The target is a putative integrase from Comamonadaceae, possibly a single domain of it: MTPLRQRMVDAMVTRGFAERTQESYVEAISRIARHYHRSPVLLSKDEVSAYLLHLVSTRHLTYSTMNQAACAARFLSKAASCACMTLTAALTA

The starting antibody Fv, numbered sequentially along each chain, is: VH: QVQLVQSGAEVKKPGASVKVSCKASGYSITDYFMHWVRQAPGQGLEWIGEFDSFIDTPNYNEKFKSKATMTVDTSTNTAYMELSSLRSEDTAVYYCASWSGGGGYLTFSYWGQGTLVTVSS VL: DIQMTQSPSSLSASVGDRVTITCSASSSVNHLYWYQQKPGKAPKLLIYDASKLQSGVPSRFSGSGSGTDYTFTISSLQPEDIATYYCQQDNDDSSTFGQGTKVEIK

Predicted structure:
């Protein structure tokens, strides 16, 4: 498990997240990483926003699905206190 | 400055296995996914799969799922692909590559020099 | 898997000619790339995100298209452009290359 993924999991555990919620958040971040073939730590605000738009405008997925990805990305940026800060600012603004 | 350097050519008999290495320099292999692509003599490019550095698992093209095993060693910044149960049709040049889709002003795209694996009786 | 159909499989043109290569996907793709590969060498990225020129690539190379249909153009063919060209689609689950187009000078 990468240091970023470990920090994300630890933050969810200490906040009492249900296991299904933890799996859902990790899966959402993994799909963003696969979309760009890049560690989430290197993603910019604009790249995360473009991915979220892609989910509804190109993939025609629900806004609920897009919001789940947005929540997971926002959680990662706030709770994983380091290199994912560029990801944070895009989502929390 | 980014460079991917692969291990040397291999000659194998049918049924054997081979492990190709790909040493990265100029960046950490945990930052970008590592892909593997093959090209049989006179043929096109064929994607074998990628190693997802976020969840530490490979994602294989279904065609190669039982043929290829991808691993990484972050301490040496080196990716590996092992091919099992080699057959003559597995004769190809095997490339490692890192690329990243979309985003910014410039995109990341780097390829190893290729490793020729020859399978002959 | 998304299939990528590239056309033509080969072509021959004169120096200075406009060369056009097409690539059709069986369904929508996330990212579309164009590569140049010279004999004995690894592929070199020319175009990313269908239409964006990679740094250091001459401006005679261009790309266009969206959805399932993509076009690659060399506006004025040069002797050093003899190579095989590949399109590549990239999505969340897999990546697929076109079968290639061999470009030769008459």
């Amino acid at each position: 498990m990468t240091p970023l993924r470990q920090r994300m999991v630890d933050a969810m555990v200490t906040r009492g997240f249900a296991e299904r919620t933890q799996e859902s958040y990790v899966e959402a971040i993994s799909r963003i990483a696969r979309h760009y073939h890049r560690s989430p730590v290197l993603l910019s605000k604009d790249e995360v926003s473009a991915y979220l738009l892609h989910l509804v405008s190109t993939r025609h997925l629900t806004y609920s699905t897009m919001n789940q990805a947005a929540c997971a990305a926002r959680f990662l940026s706030k709770a994983a206190s380091c290199a994912c800060m560029t990801l944070t600012a895009a989502l929390t603004a | 400055q980014v460079q991917l350097v692969q291990s040397g050519a291999e000659v194998k008999k049918p049924g054997a296995s081979v492990k190709v290495s790909c040493k990265a320099s100029g960046y950490s292999i945990t930052d970008y996914f590592m892909h593997w692509v093959r090209q049989a003599p006179g043929q096109g490019l064929e994607w074998i799969g990628e190693f997802d550095s976020f969840i530490d698992t490979p994602n294989y093209n279904e065609k190669f799922k039982s043929k290829a095993t991808m691993t990484v060693d972050t301490s040496t910044n080196t990716a590996y692909m092992e091919l099992s149960s080699l057959r003559s049709e597995d004769t190809a040049v095997y490339y490692c590559a890192s690329w990243s889709g979309g985003g910014g002003y410039l995109t990341f795209s780097y390829w190893g020099q290729g490793t020729l694996v020859t399978v002959s009786s | 898997d998304i299939q990528m159909t590239q056309s033509p499989s080969s072509l021959s043109a004169s120096v200075g000619d406009r060369v056009t290569i097409t690539c059709s996907a069986s369904s929508s793709v996330n990212h579309l790339y164009w590569y140049q590969q010279k004999p004995g060498k690894a592929p070199k990225l020319l175009i990313y995100d269908a239409s964006k020129l990679q740094s250091g690539v001459p401006s005679r190379f261009s790309g266009s298209g969206s959805g399932t249909d993509y076009t690659f153009t060399i506006s004025s063919l040069q002797p050093e452009d003899i190579a095989t060209y590949y399109c590549q689609q990239d999505n969340d689950d897999s990546s697929t290359f076109g079968q290639g187009t061999k470009v030769e000078i008459k």

All structures and outcomes here are computed predictions, with no affinity measurements behind them.

Round 1 tries heavy F33W in CDR-H1. The phenylalanine rests against target A33, R34, H37 and R38, and its backbone hydrogen-bonds to that of H37. The variant ranks about level with the starting design, which remains the baseline. Tryptophan keeps the same contacts, and heavy E50 gains a salt bridge to target R34, so the site appears to have room for a larger ring.

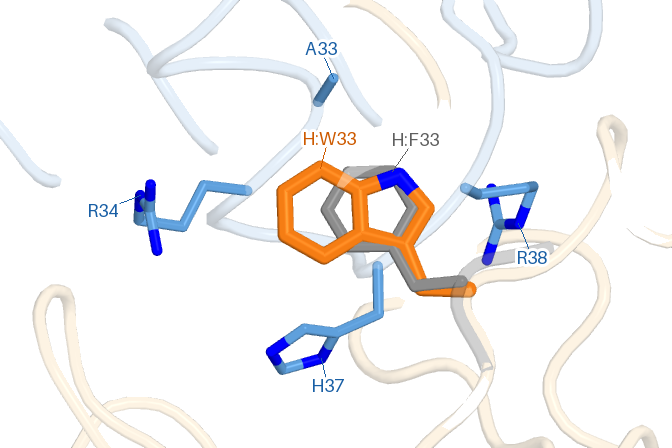
Heavy F33W beside target A33, R34, H37 and R38, with the old side chain gray, the new one orange and target residues blue. Each close-up shows one of several predicted models, with close polar atoms joined by dashes; the text goes by what most predictions agree on, which may be fewer bonds.

Round 2 makes heavy G103L in CDR-H3, where glycine only grazes target Y36 and E47. This is predicted to improve binding, and it becomes the baseline. Leucine lies against target D46, E47 and A50. It probably covers helix surface that glycine leaves bare, since even acidic residues offer side-chain carbons to pack against.

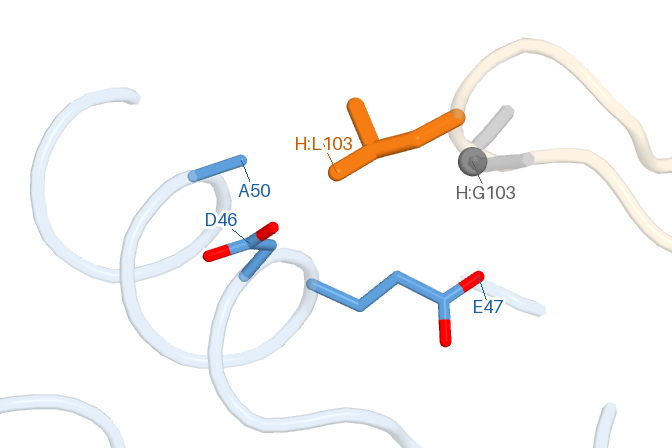
Heavy G103L with target D46, E47 and A50.

Heavy D31, in CDR-H1, touches target L42 and forms a backbone hydrogen bond with target S39. Round 3 tests D31L. Predicted binding is essentially unchanged, so aspartate stays. Leucine preserves both interactions, as one might expect when the hydrogen bond needs no particular side chain.

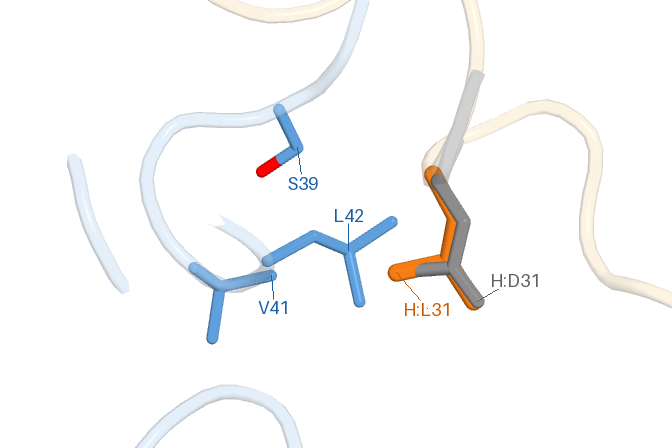
Heavy D31L near target S39, V41 and L42.

Round 4 turns to CDR-L1 with light S28R, replacing a serine that has no consistent contact with the target. The change is expected neither to help nor to hurt, and it is set aside. Arginine reaches target T58, while heavy G101 loses its backbone bond to target Y36. An added contact at the rim need not bring a net gain.

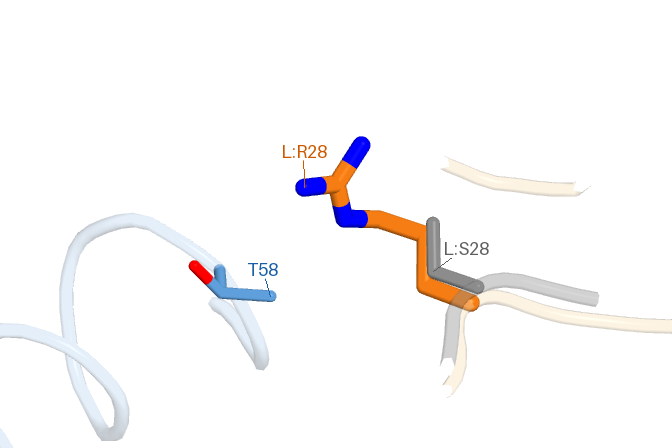
Light S28R and target T58.

In round 5, heavy F33P replaces the ring that lies against target A33, R34, H37 and R38. The variant is expected to be a far weaker binder and is rejected. No reliable pose emerges. Proline lacks both an aromatic face and a backbone NH, so it may disrupt the packing and the backbone pairing with target H37 together.

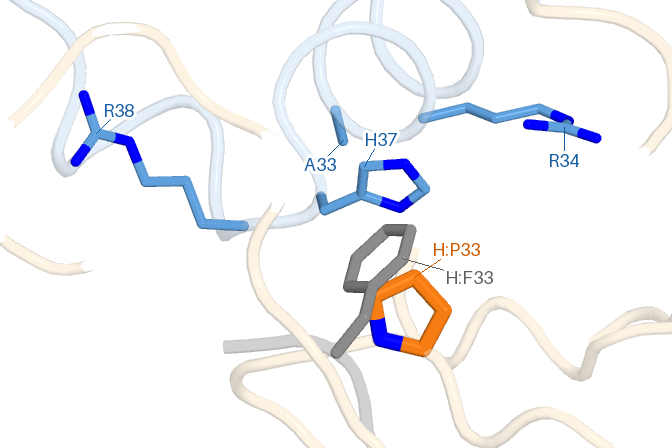
Heavy F33P with target A33, R34, H37 and R38.

Round 6 tests heavy F54D in CDR-H2. Phenylalanine sits among target L4, R5, I29, S30 and P40, with its backbone bonded to target T2. The ranking hardly moves, and F54 is retained. Aspartate keeps the T2 and L4 contacts and hydrogen-bonds to target S39, while light D92 gains a bond to target H54. These polar gains may offset the lost packing.

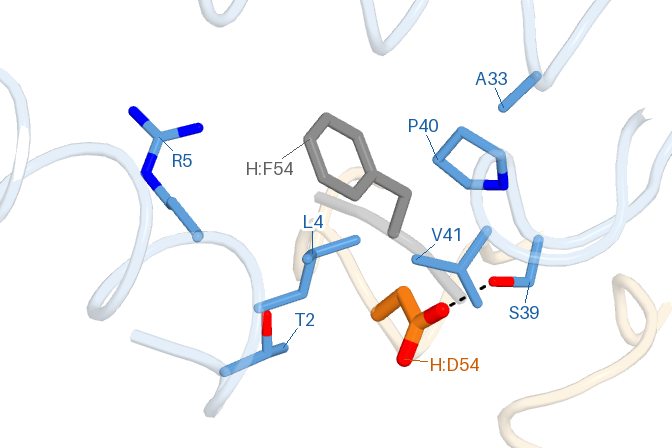
Heavy F54D near target T2, L4, R5, S39 and P40.

Heavy L106K, in round 7, alters a CDR-H3 residue with no lasting hold on the target. No real effect on binding is predicted, and the baseline stands. Lysine finds no steady partner either, which probably explains why the added charge matters so little.

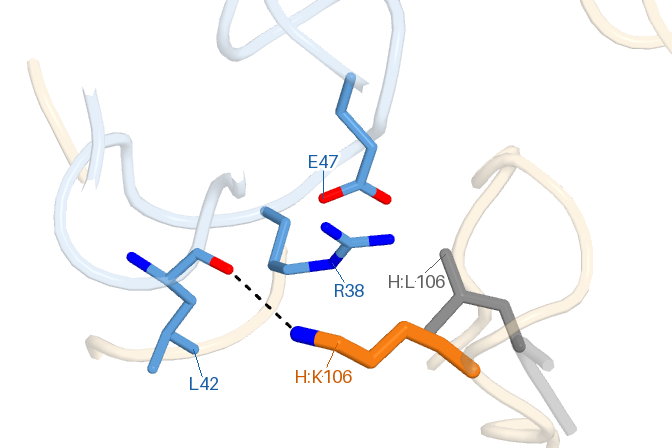
Heavy L106K with target R38, L42 and E47.

Round 8 makes heavy W99D, at a CDR-H3 tryptophan that only brushes target H37. This is predicted to destabilize the complex, so W99 stays. The variant cannot be placed with confidence. The old, light contact does not explain the loss; the large ring may support the antibody's own loops in a way aspartate cannot.

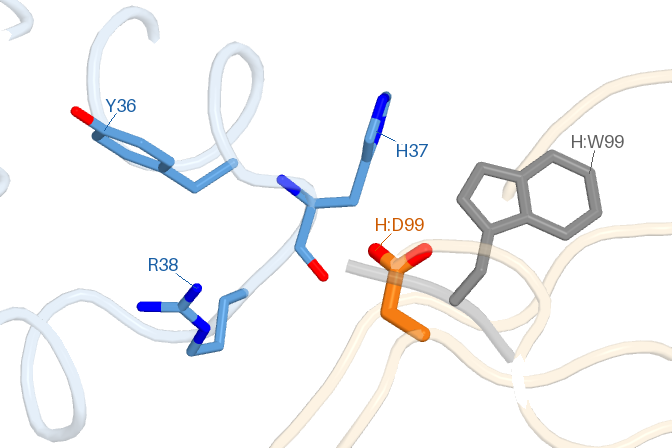
Heavy W99D, laid onto the earlier design's pose, with target Y36, H37 and R38.

Round 9 combines heavy F33W+I55K. F33 contacts target A33, R34, H37 and R38, while I55, in CDR-H2, leans on target R5 and bonds to it through the backbone. The pair is expected to help and becomes the baseline. K55 keeps that bond, forms a salt bridge with target E27 and touches target S30. W33 holds A33, R34 and H37, and heavy E50 now packs and pairs with target R34. Better charge pairing is a plausible cause, but this round cannot divide the credit between the changes.

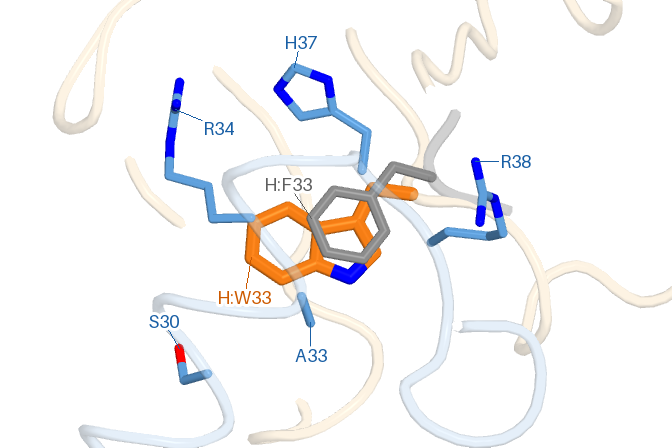
Heavy F33W beside target S30, A33, R34, H37 and R38.

Round 10 pairs heavy E50D+F54K in CDR-H2. E50 forms the salt bridge with target R34, and F54 nestles among target L4, R5, V26, I29, S30 and P40. The variant ranks far worse and is discarded. It has no dependable pose. The shorter acid may fall short of R34, and lysine may be unwelcome near target R5; either or both could be responsible.

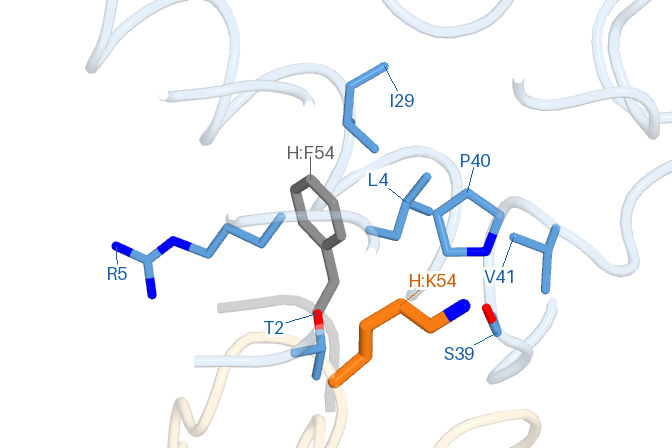
Heavy F54K, laid onto the earlier design's pose, near target L4, R5, I29 and P40.

Round 11 applies heavy W33F, restoring the original residue where tryptophan meets target A33, R34 and H37. The reversal is predicted to impair binding, so W33 stays. Phenylalanine keeps those contacts and touches target R38, but heavy E50 loses its packing on target R34, light N91 its backbone bond to R34, and light D92 its packing on target R59. Tryptophan, though neutral in round 1, thus contributes in this background, perhaps by organizing its neighbors.

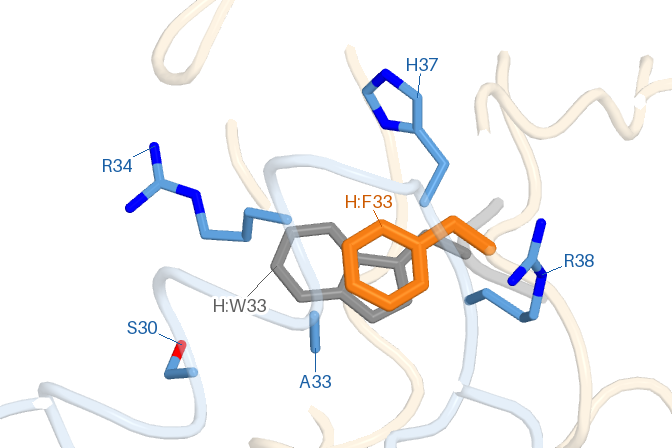
Heavy W33F with target S30, A33, R34, H37 and R38.

Heavy D52E, in round 12, lengthens a CDR-H2 acid that hydrogen-bonds to target S30. The result is expected to be a weaker binder and is not kept. Glutamate makes the same bond, and heavy L106 even gains contact with target R38, so the contacts leave the decline unexplained. The extra methylene may simply fit less comfortably.

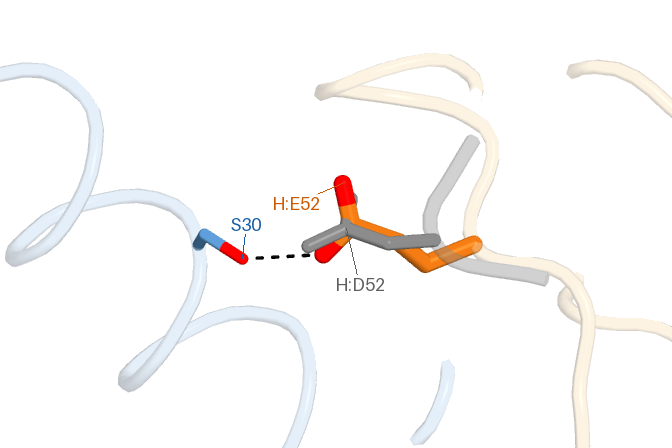
Heavy D52E and target S30.

Round 13 tries light H31R in CDR-L1, where histidine makes only glancing contact with target H35. The change is predicted to stabilize the complex and joins the baseline. Arginine hydrogen-bonds to the backbone of target H35 and lies against target Y36. Its length and hydrogen-bond donors probably suit this helix end, where backbone carbonyls tend to be available.

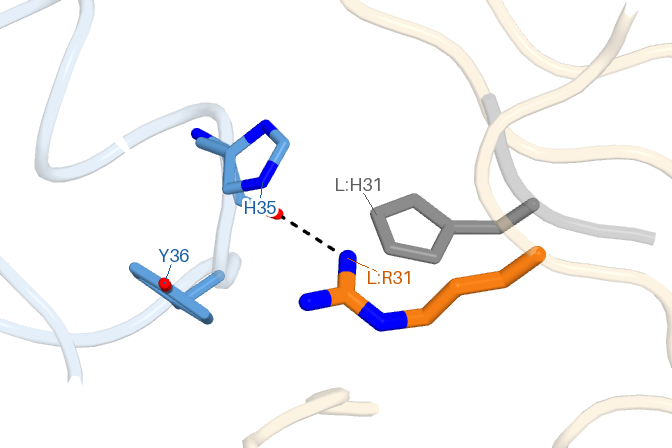
Light H31R with target H35 and Y36.

Round 14 combines heavy S100G + light D90G, in the two CDR3 loops. S100 hydrogen-bonds to target R38 and the backbone of Y36, and D90 to target H37. The combination is expected to hurt, and both original residues remain. Neither glycine replaces those bonds. Heavy L103 also loses target A50, and light R31 shifts from target Y36 toward H35. Lost polar anchors and looser loops are likely causes, though neither change is tested alone.

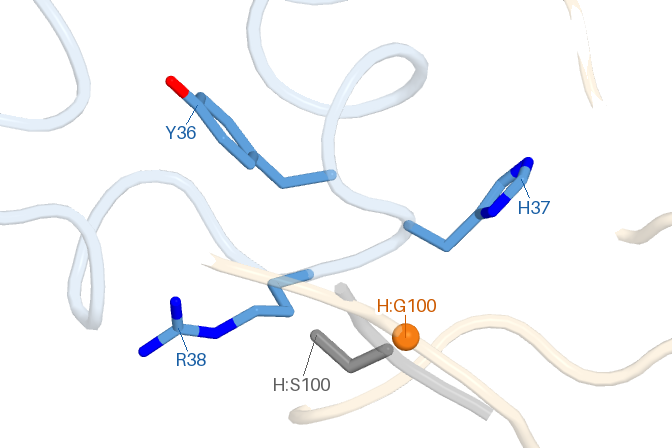
Heavy S100G beside target Y36, H37 and R38.

Round 15 tests heavy T30R+F54L. T30, in CDR-H1, scarcely reaches target S39, while F54 covers the patch around target L4, V26, I29 and P40. This variant ranks worse, leaving the baseline as it is. Arginine touches target P3, and leucine gains a backbone bond to target T2 but gives up V26 and P40. Since aspartate was tolerated at heavy 54 earlier, reduced packing is an incomplete explanation, and the arginine may contribute.

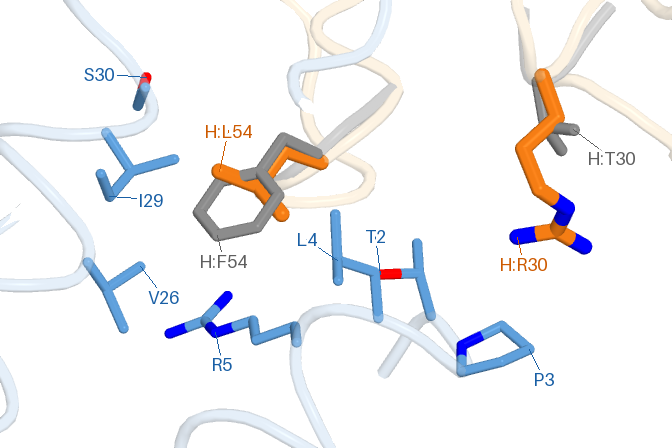
Heavy F54L+T30R near target T2, P3, L4, R5, V26, I29 and S30.

In round 16, heavy F54Y+G101E changes that same ring along with a CDR-H3 glycine whose backbone bonds to target Y36 and R38. The pair is expected to bind about as well as the baseline and is not adopted. Tyrosine preserves the ring's packing, while glutamate barely meets Y36 and R38. New hydrogen bonds, including heavy H35 to target H37 and heavy T107 to target R38, may compensate.

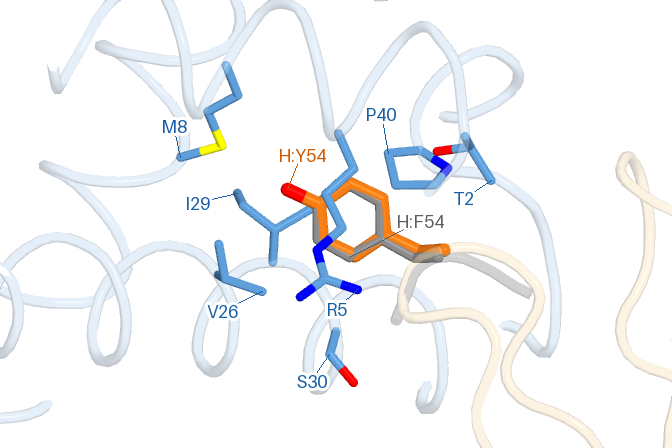
Heavy F54Y among target R5, M8, V26, I29, S30 and P40.

Round 17 revisits heavy W33F, now with light R31 present and the tryptophan against target A33, R34, H37 and R38. It is again predicted to impair binding, and tryptophan is kept. Phenylalanine makes the same direct contacts, but heavy E50 packing and the light N91 bond at target R34 disappear once more. The repetition supports an indirect role for the larger ring.

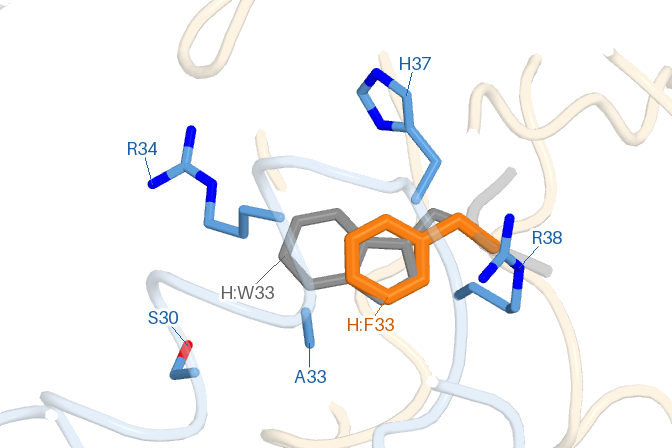
Heavy W33F beside target S30, A33, R34, H37 and R38.

Round 18 makes heavy Y32G in CDR-H1, removing a ring that rests on target R38 and L42. The change is predicted to destabilize the complex and is dropped. Glycine only skims target H37, R38 and S39. The backbone bonds from heavy W33 to target H37 and from heavy G101 to target R38 also vanish, suggesting that tyrosine steadies the neighboring contacts as well as making its own.

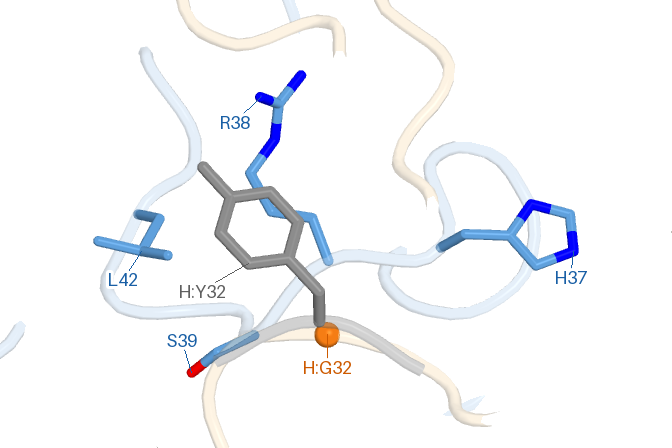
Heavy Y32G with target H37, R38, S39 and L42.

The best design carries heavy F33W+I55K+G103L and light H31R. It ranks far better than the start, and its predicted interface is moderately confident. Its sequence is: VH: QVQLVQSGAEVKKPGASVKVSCKASGYSITDYWMHWVRQAPGQGLEWIGEFDSFKDTPNYNEKFKSKATMTVDTSTNTAYMELSSLRSEDTAVYYCASWSGGLGYLTFSYWGQGTLVTVSS VL: DIQMTQSPSSLSASVGDRVTITCSASSSVNRLYWYQQKPGKAPKLLIYDASKLQSGVPSRFSGSGSGTDYTFTISSLQPEDIATYYCQQDNDDSSTFGQGTKVEIK

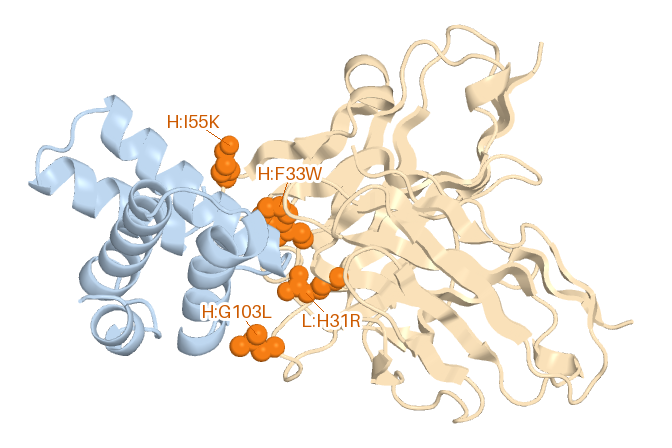
The final complex, with the target pale blue, the binder pale orange and side chains that differ from the start as orange spheres.

The predictions favor a binder that grips target A33 through S39, where a helix ends in a loop. They prefer tryptophan at heavy 33, tyrosine over glycine at heavy 32, and tryptophan over aspartate at heavy 99. Around these rings, heavy E50 pairs with target R34, heavy S100 bonds to target Y36 and R38, and light D90 bonds to target H37. These polar residues are worth preserving, although they were changed only in combinations.

Farther out, the predictions favor leucine at heavy 103 against target D46, E47 and A50, arginine at light 31 for target H35 and Y36, and the shorter acid at heavy 52 beside target S30. Lysine at heavy 55 complements target E27, though its own contribution is not isolated. An aromatic ring at heavy 54 fits the patch around target L4 and I29, but may not be essential.

The changes to avoid are proline at heavy 33, heavy E50D+F54K, heavy T30R+F54L, and stripping the central side chains down to glycine. The substitutions tried at heavy 31, heavy 106 and light 28 offer little predicted benefit.